Interviewer: The target is a putative 4-hydroxybenzoyl-CoA thioesterase from Archaea.
Target sequence: MSAAAGKDCFSFDYNVAWVDTDALGIMHFSNYFRLCERTEQLFFESRGLYESEEVFLPRVHASCDYLYPLKFRQRAKVKLSISEIGNRHVTFDYSIVNESEGKISAKCKIIVASVDKNMKPLKISSDIIKRLKGE
Starting binder: GYVLIKTDDPKEILKVLDEVGDEDEDEELEMVLNPNPRMSLNPEGNLRMTINGLAVRRRRRRR

Predicted complex (target, then binder):
Amino acid sequence: MSAAAGKDCFSFDYNVAWVDTDALGIMHFSNYFRLCERTEQLFFESRGLYESEEVFLPRVHASCDYLYPLKFRQRAKVKLSISEIGNRHVTFDYSIVNESEGKISAKCKIIVASVDKNMKPLKISSDIIKRLKGE
Amino acid sequence: GYVLIKTDDPKEILKVLDEVGDEDEDEELEMVLNPNPRMSLNPEGNLRMTINGLAVRRRRRRR
Repeated sequence: MSAAAGKDCFSFDYNVAWVDTDALGIMHFSNYFRLCERTEQLFFESRGLYESEEVFLPRVHASCDYLYPLKFRQRAKVKLSISEIGNRHVTFDYSIVNESEGKISAKCKIIVASVDKNMKPLKISSDIIKRLKGE
Repeated sequence: GYVLIKTDDPKEILKVLDEVGDEDEDEELEMVLNPNPRMSLNPEGNLRMTINGLAVRRRRRRR
């Protein structure tokens, strides 16, 4: 058993754009994944982690449960937390909130593996772990 | 040698990633692209989209 990693919440505020929506003005399900990945990038930058390193984070798993629509021009808040840091993987949990209507729009999970440039598993360094934890 | 490929179960992939030793001489593992999107209902009846995008491949140890 491993305890869940301590984690600070990070959030990203976003107004739903026309390009995000389908013909009914509802955010297309694929764009929820794009919001999660954009939030992840901003989170990494806030912790001083940039992808110019020799470490790559391909997705093992990505899922979203769609609970309530996001419509054109509505305000969304994407909340990111880390539920697990393993030796060679990290799990990010997302809650995407429809702030305009006060409802959770989606809950998502993205698991990344740590690999080198040849796609071989690579142990996550203690420095990266400290940065992920905000230390 | 043998190649272990394709699992849709992220738990098994994570178990392999946690079990890989720091020693390079015993085995080599590679992550392989294997996108497998699917739609389903979660236990509460809401739509879920899942993409399991990687598999693990094991290379021969005896060469």
Everything said here about structure or binding is computed; none of it has been measured. The first variant joins two neighbouring swaps on the binder's first strand, L29F + E30H. How do you rate it as a modification to the binder's binding?

Designer: Neutral, most likely, so the starting design remains the incumbent. The binder's L29 packs against the target's P121. F29 only grazes N118, M119, K120 and P121, and position 30 touches that loop lightly with either residue. Meanwhile L17, on the binder's helix, loses its contacts with R88 and P121 and picks up A113. My inference is that a bigger, aromatic side chain adds little here because it finds no firm packing.

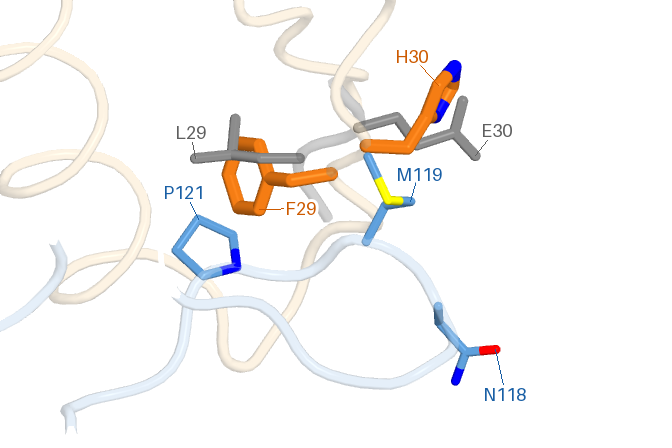
L29F and E30H near target residues N118, M119 and P121, with the old side chains gray, the new ones orange and the target's residues blue. Here and below, any dashes link polar atoms that lie close in one sampled model; a bond that most other predictions lack is treated as absent in the text.

Interviewer: Next is L17Q + N42S, one swap on the helix and one on the second strand. Is binding lost?

Designer: Yes, binding is predicted to decline, and the incumbent stays. L17 packs on the target's R88, H89 and P121, and its backbone hydrogen-bonds to R88. N42 hydrogen-bonds to D65. The model can't place either replacement reliably, so there are no new contacts to read. Glutamine's polar side chain is probably a poorer match than leucine for a contact that includes P121, but the two swaps came together and the blame can't be divided.

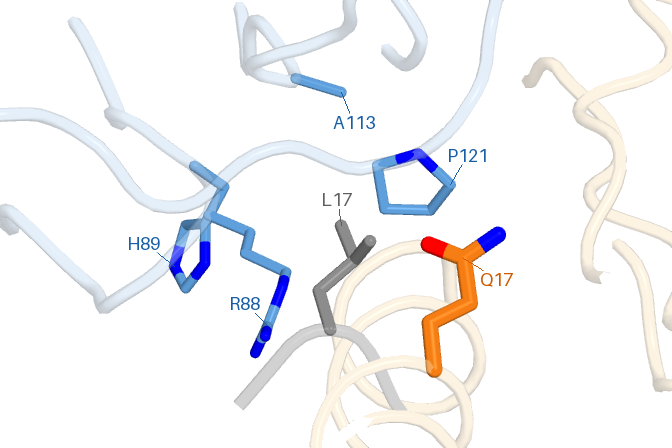
L17Q near target residues R88, H89, A113 and P121.

Interviewer: Now T50D + G53Y, on the third strand and in the loop just after it. Good or bad for binding?

Designer: Neither good nor bad, by prediction, and the incumbent stays. Y53 keeps the backbone hydrogen bond that G53 makes with the target's V60, and adds packing on R59 and V60. T50 packs on S63, whereas D50 makes only light contact with H61, A62 and S63. Elsewhere, I13 loses V60 and D22 loses its salt bridge with K123. Perhaps the tyrosine's new packing is offset by those losses.

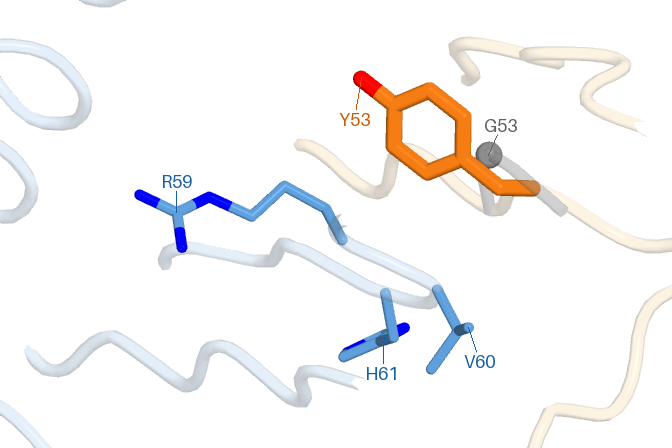
G53Y near target residues R59, V60 and H61.

Interviewer: P10E + M31I changes the start of the helix and the first strand. Is this variant better, worse or the same as the incumbent for binding the target?

Designer: The same, as far as the model can tell, so neither swap is kept. P10 packs on the target's H61. E10 does too, while also reaching I111 and forming a salt bridge with K109. I31 keeps M31's packing on V115 and P121 and its backbone pairing with M119, and packs on M119 as well. However, D22 loses its salt bridge with K123, and L29 its packing on P121. The new charge pair may simply replace the old one.

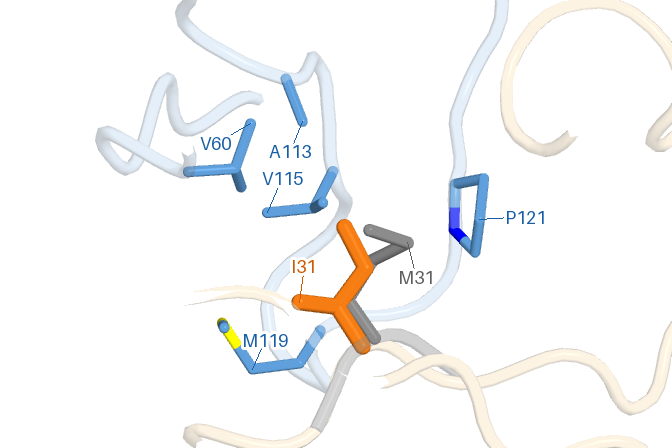
M31I near target residues V60, A113, V115, M119 and P121.

Interviewer: G53S + L54I returns to that loop and takes in the first residue of the last strand. Does it improve complementarity at the interface?

Designer: No, binding is predicted to be unchanged, and the incumbent stays. The side chain of S53 hydrogen-bonds to the backbone of the target's R59, and the backbone pairing with V60 survives. L54 packs on P58, R59 and V60, but I54 holds only V60. D22 again loses K123. A small polar gain beside a small hydrophobic loss could well cancel out.

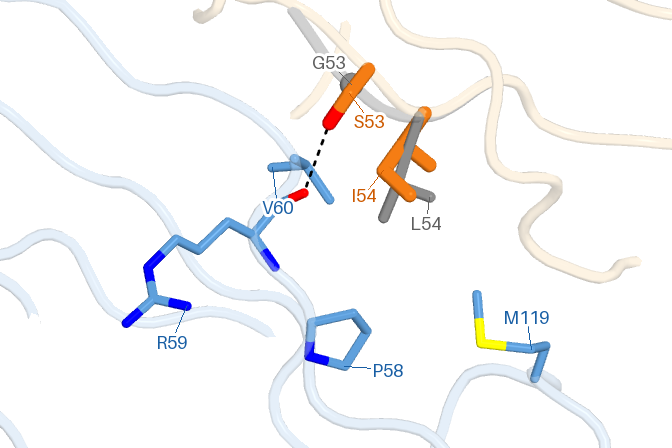
G53S and L54I near target residues P58, R59, V60 and M119.

Interviewer: After R48L + L54Y, how well does this binder bind?

Designer: Probably less well than before, so the incumbent stays. R48, on the third strand, forms a salt bridge with the target's D65 and packs against it. L54 packs on P58, R59 and V60. Neither new side chain gets a trustworthy position in the model. Leucine has no charge to answer D65, which is a likely part of the trouble, though L54Y may share in it.

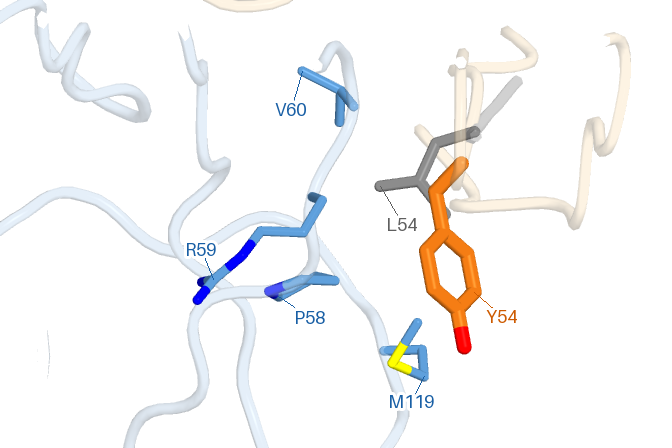
L54Y near target residues P58, R59, V60 and M119.

Interviewer: V20Y is a single swap, near the end of the helix. How do you rate it?

Designer: Neutral, most likely, and the incumbent stays. V20 packs on the target's R88 and hydrogen-bonds to it through its backbone. Y20 keeps both contacts and adds packing on P121. At the same time D22 loses its salt bridges with R88 and K123. The extra aromatic packing is plausibly paid for by those lost charge pairs.

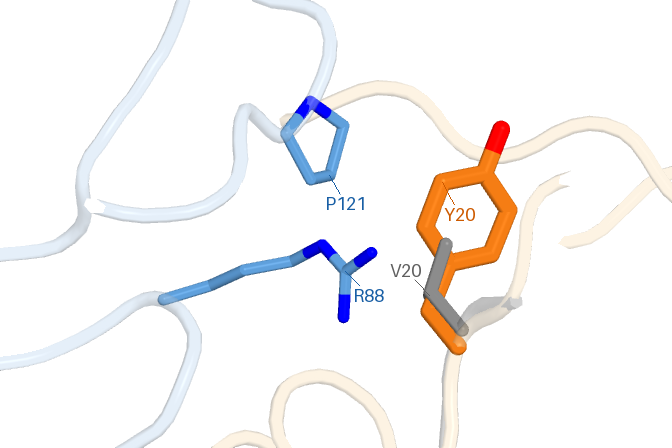
V20Y near target residues R88 and P121.

Interviewer: E23S + G53Y puts a serine just past the helix and a tyrosine in the loop before the last strand. Is binding lost?

Designer: No, it's predicted to be gained, and this variant becomes the incumbent, carrying both swaps. Y53 packs on the target's R59, V60 and H61 and keeps the backbone pairing with V60. E23 has no steady contact, and S23 only brushes K120. On the helix, D18 gains a salt bridge with R88, while L17 trades R88 and H89 for A113. The tyrosine's broad packing probably helps, but G53Y was neutral alongside T50D, so it can't take sole credit.

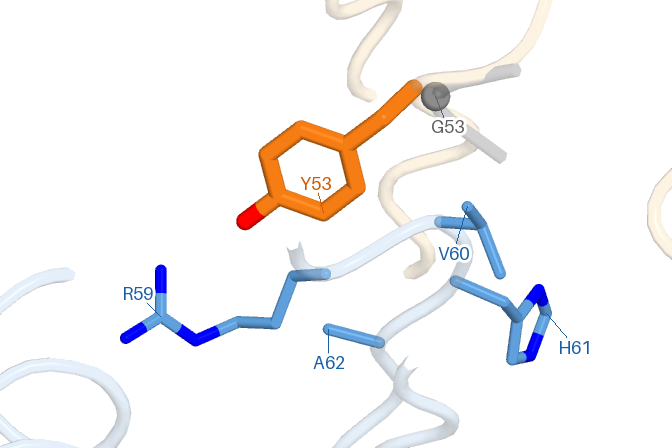
G53Y near target residues R59, V60, H61 and A62.

Interviewer: L17W + R48I revisits two positions, now in the new incumbent. Good or bad for binding?

Designer: Bad, and by a wide margin, the model suggests. The incumbent stays. L17 packs on the target's A113, and R48 holds D65 with a salt bridge. Neither replacement is placed with confidence. Isoleucine, like leucine before it, can't form that salt bridge, which probably hurts. Tryptophan's bulk may matter too, but this variant doesn't separate them.

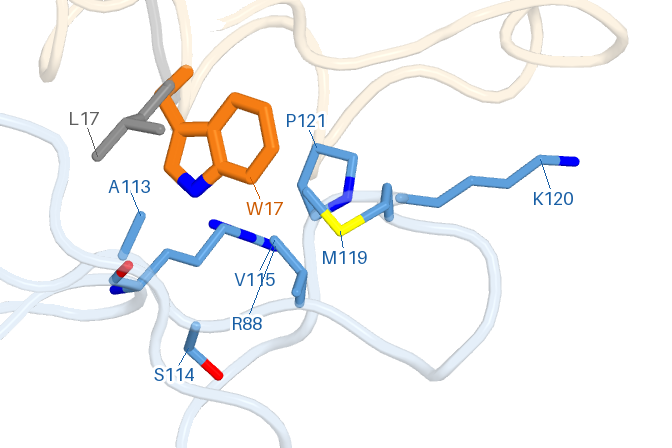
L17W near target residues R88, A113, S114, V115, M119, K120 and P121.

Interviewer: L33F + T50W enlarges one side chain on the first strand and one on the third. Better, worse or the same as the incumbent?

Designer: Far worse, by prediction, so neither is kept. L33 packs on the target's M119 and T50 on S63. The model offers no dependable position for F33 or W50, so the loss can't be traced to particular contacts. Tryptophan is much larger than threonine and may not fit beside S63, but phenylalanine could be at fault as well.

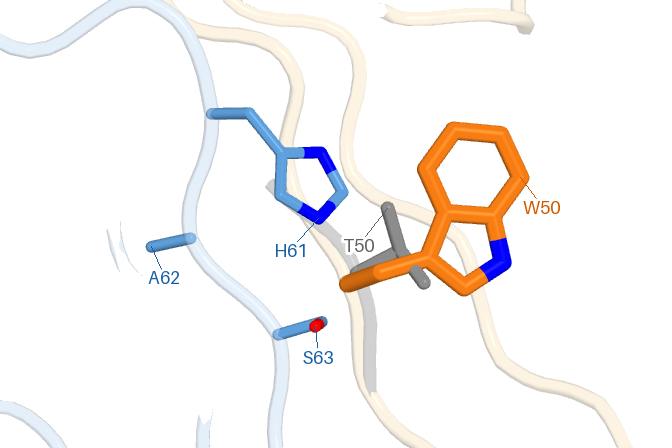
T50W near target residues H61, A62 and S63.

Interviewer: L14H is a single swap in the middle of the helix. Does it improve complementarity with the target?

Designer: Yes, binding is predicted to improve, and H14 joins the incumbent. L14 packs on the target's H89 and I111. H14 packs on N87 and H89 and hydrogen-bonds to H89. It gives up I111, but its neighbour I13 now packs there. The likely benefit is polarity: histidine can hydrogen-bond where leucine can't.

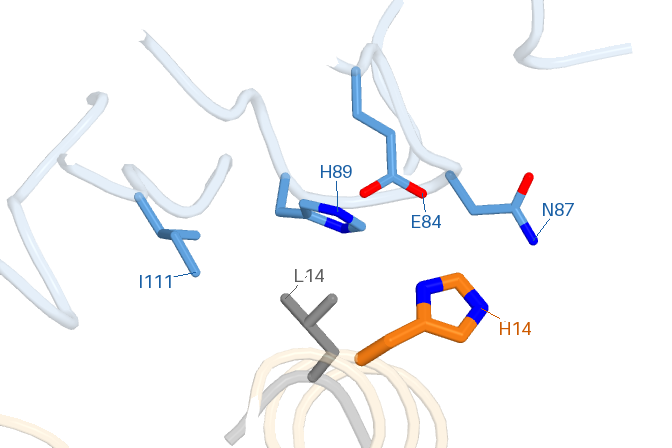
L14H near target residues E84, N87, H89 and I111.

Interviewer: T50D now comes on its own. After it, how well does this binder bind?

Designer: Probably far less well than before, so T50 stays. As in the earlier pairing with G53Y, D50 makes only light contact with the target's H61, A62 and S63, in place of T50's packing on S63. N42 loses packing on D65 and L47 loses F29, while R48 gains a hydrogen bond to S63 and M49 gains F29. Those changes look too modest to explain so large a drop, and the earlier pairing was neutral.

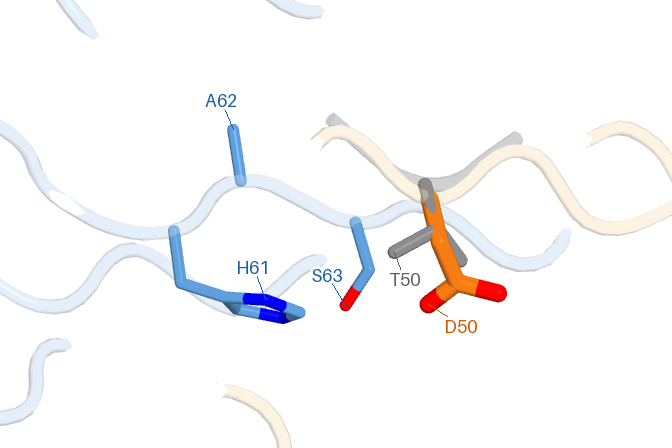
T50D near target residues H61, A62 and S63.

Interviewer: L17P + L54Y puts a proline in the helix and a tyrosine on the last strand. How do you rate it?

Designer: Harmful, most likely, and severely so. The incumbent stays. L17 now packs on the target's R88, A113 and P121, and L54 packs on V60. The model settles on no reliable placement for either new residue. Proline tends to disrupt a helix, so it may disturb more than its own contacts, but L54Y could contribute.

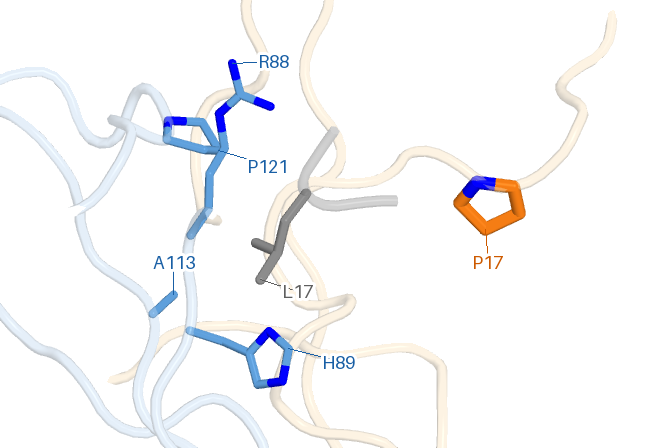
L17P, with the variant laid onto the earlier design's pose, near target residues R88, H89, A113 and P121.

Interviewer: E28A + R48P, then. Is binding lost?

Designer: Yes, binding is predicted to decline steeply, and the incumbent stays. E28, in the loop after the helix, has no steady contact in this incumbent. R48 still has its salt bridge with the target's D65. Neither replacement is modelled dependably. Proline carries no charge for D65, so R48P is the likelier culprit, though the pair doesn't prove it.

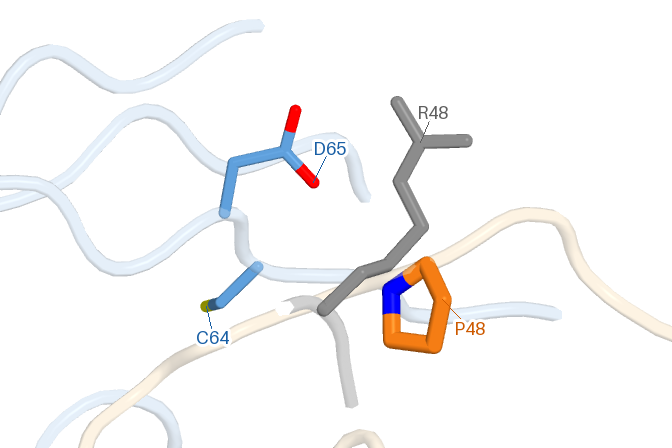
R48P, with the variant laid onto the earlier design's pose, near target residues C64 and D65.

Interviewer: N52Y is a single swap near the end of the third strand. Good or bad for binding?

Designer: Bad, by prediction, so N52 stays. N52 hydrogen-bonds to the target's H61. Y52 packs on H61 and A62 instead, without that bond. H14 gains a hydrogen bond to T91, but D18 loses its salt bridge with R88 and M39 its packing on F29. It seems that aromatic packing doesn't make up for the lost polar contacts.

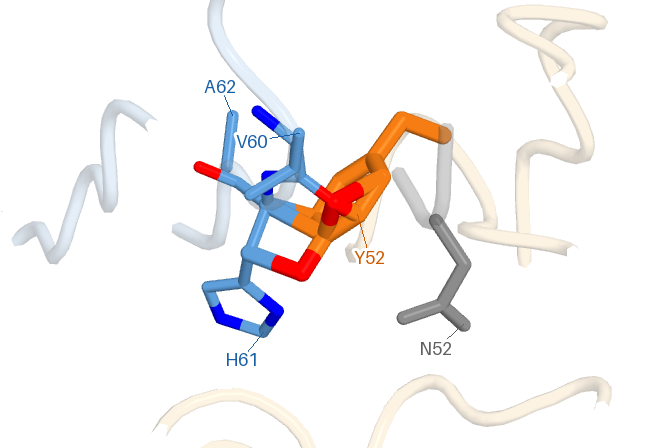
N52Y near target residues V60, H61 and A62.

Interviewer: D8Y + D18W replaces two acids with aromatics, one just ahead of the helix and one on it. Better, worse or the same?

Designer: Far worse, in the model's view, and neither is kept. D8 lightly touches the target's H61, while Y8 has no steady contact. D18 forms a salt bridge with R88. W18 packs on N87 and R88 but has no negative charge to pair with that arginine, which is a probable cost. I13 also loses H61, and H14 loses its packing on H89. The two swaps can't be judged apart.

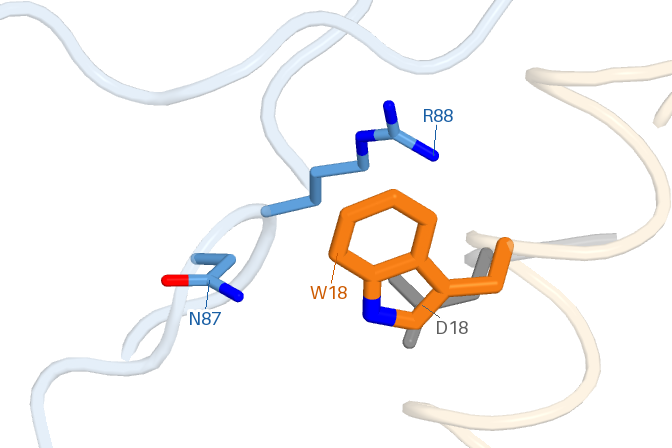
D18W near target residues N87 and R88.

Interviewer: H14D + T50D puts an acid on the helix and another on the third strand. Does it improve complementarity?

Designer: Yes, binding is predicted to improve by a large margin, and both swaps enter the incumbent. D14 packs on the target's G86, N87 and H89, and its side chain hydrogen-bonds to the backbone of N87 and R88. A short, polar acid seems to suit that loop. D8 also gains packing on H61 and a backbone hydrogen bond to K109. D50 still makes only light contact. T50D alone did badly and H14D has no solo test, so the credit belongs to the pair, and the contacts don't show why D50 is now tolerated.

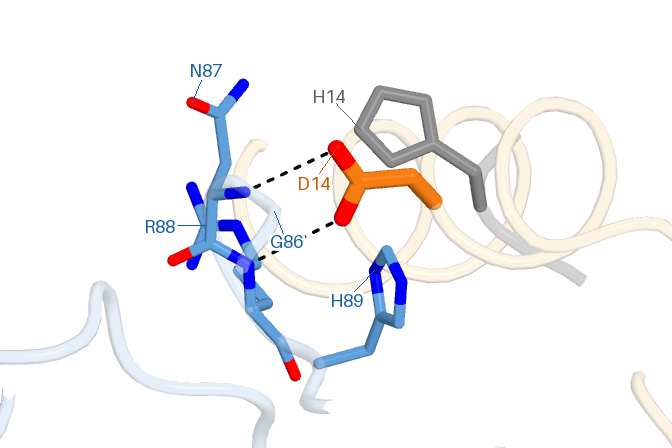
H14D near target residues G86, N87, R88 and H89.

Interviewer: L33A + Y53F trims a first-strand leucine and removes the tyrosine's hydroxyl. How well does this binder bind?

Designer: Probably far less well than before, so both originals stay. L33 packs on the target's P58 and M119, and A33 reaches nothing steadily. F53 keeps V60 and H61 but loses R59. The backbone hydrogen bonds from T7 to H61 and from D8 to K109 disappear too. Alanine is probably too small to fill leucine's place, but the share owed to Y53F is unknown.

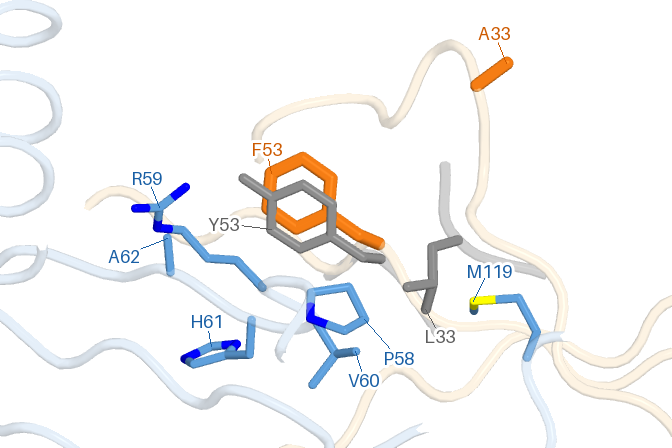
L33A and Y53F near target residues P58, R59, V60, H61, A62 and M119.

Interviewer: Which design stands at the end?

Designer: The H14D + T50D variant. Relative to the start it carries L14D, E23S, T50D and G53Y, and it is predicted to bind far better.
Final binder: GYVLIKTDDPKEIDKVLDEVGDSDEDEELEMVLNPNPRMSLNPEGNLRMDINYLAVRRRRRRR

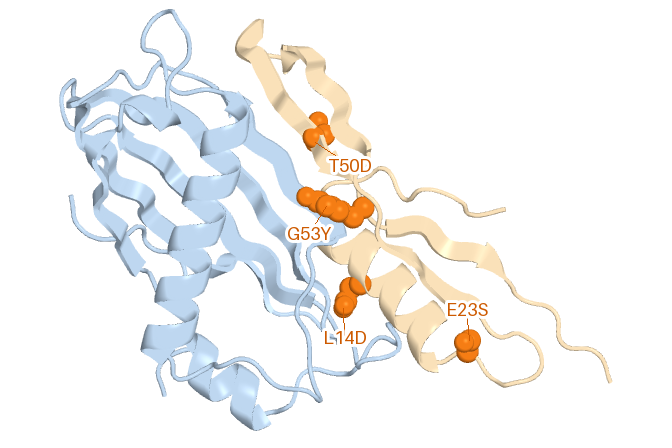
The whole final complex, target pale blue and binder pale orange, with the side chains that differ from the start shown as orange spheres.

Interviewer: What does this target want from a binder?

Designer: The predictions favor a helix that is part greasy, part acidic. Leucine at 17 sits against R88, A113 and P121, and every variant replacing it with glutamine, tryptophan or proline fell, though always with a partner swap. Position 14 favors a polar side chain: histidine beat leucine on its own, and aspartate did well alongside D50. D18 and D22 supply negative charge for R88, and the one variant that removed D18 fell.

On the third strand, keep the backbone pairing with the target's V60, A62, C64 and Y66. Keep arginine at 48 for D65, since leucine, isoleucine and proline all came with losses, again in pairs. Keep asparagine at 52, where tyrosine alone did harm. Tyrosine at 53 offers broad packing on R59, V60 and H61, though its own contribution was never isolated. A leucine at 33 fills the space by P58 and M119, and both variants that changed it fell far.

Avoid uncharged residues opposite D65, proline in the helix and tryptophan in these contacts. Treat position 50 with care: aspartate there was neutral, harmful or part of a large gain, depending on its company. Some places seem forgiving, such as 20, where tyrosine changed little. So a new contact is worth having only if it doesn't cost an established one elsewhere.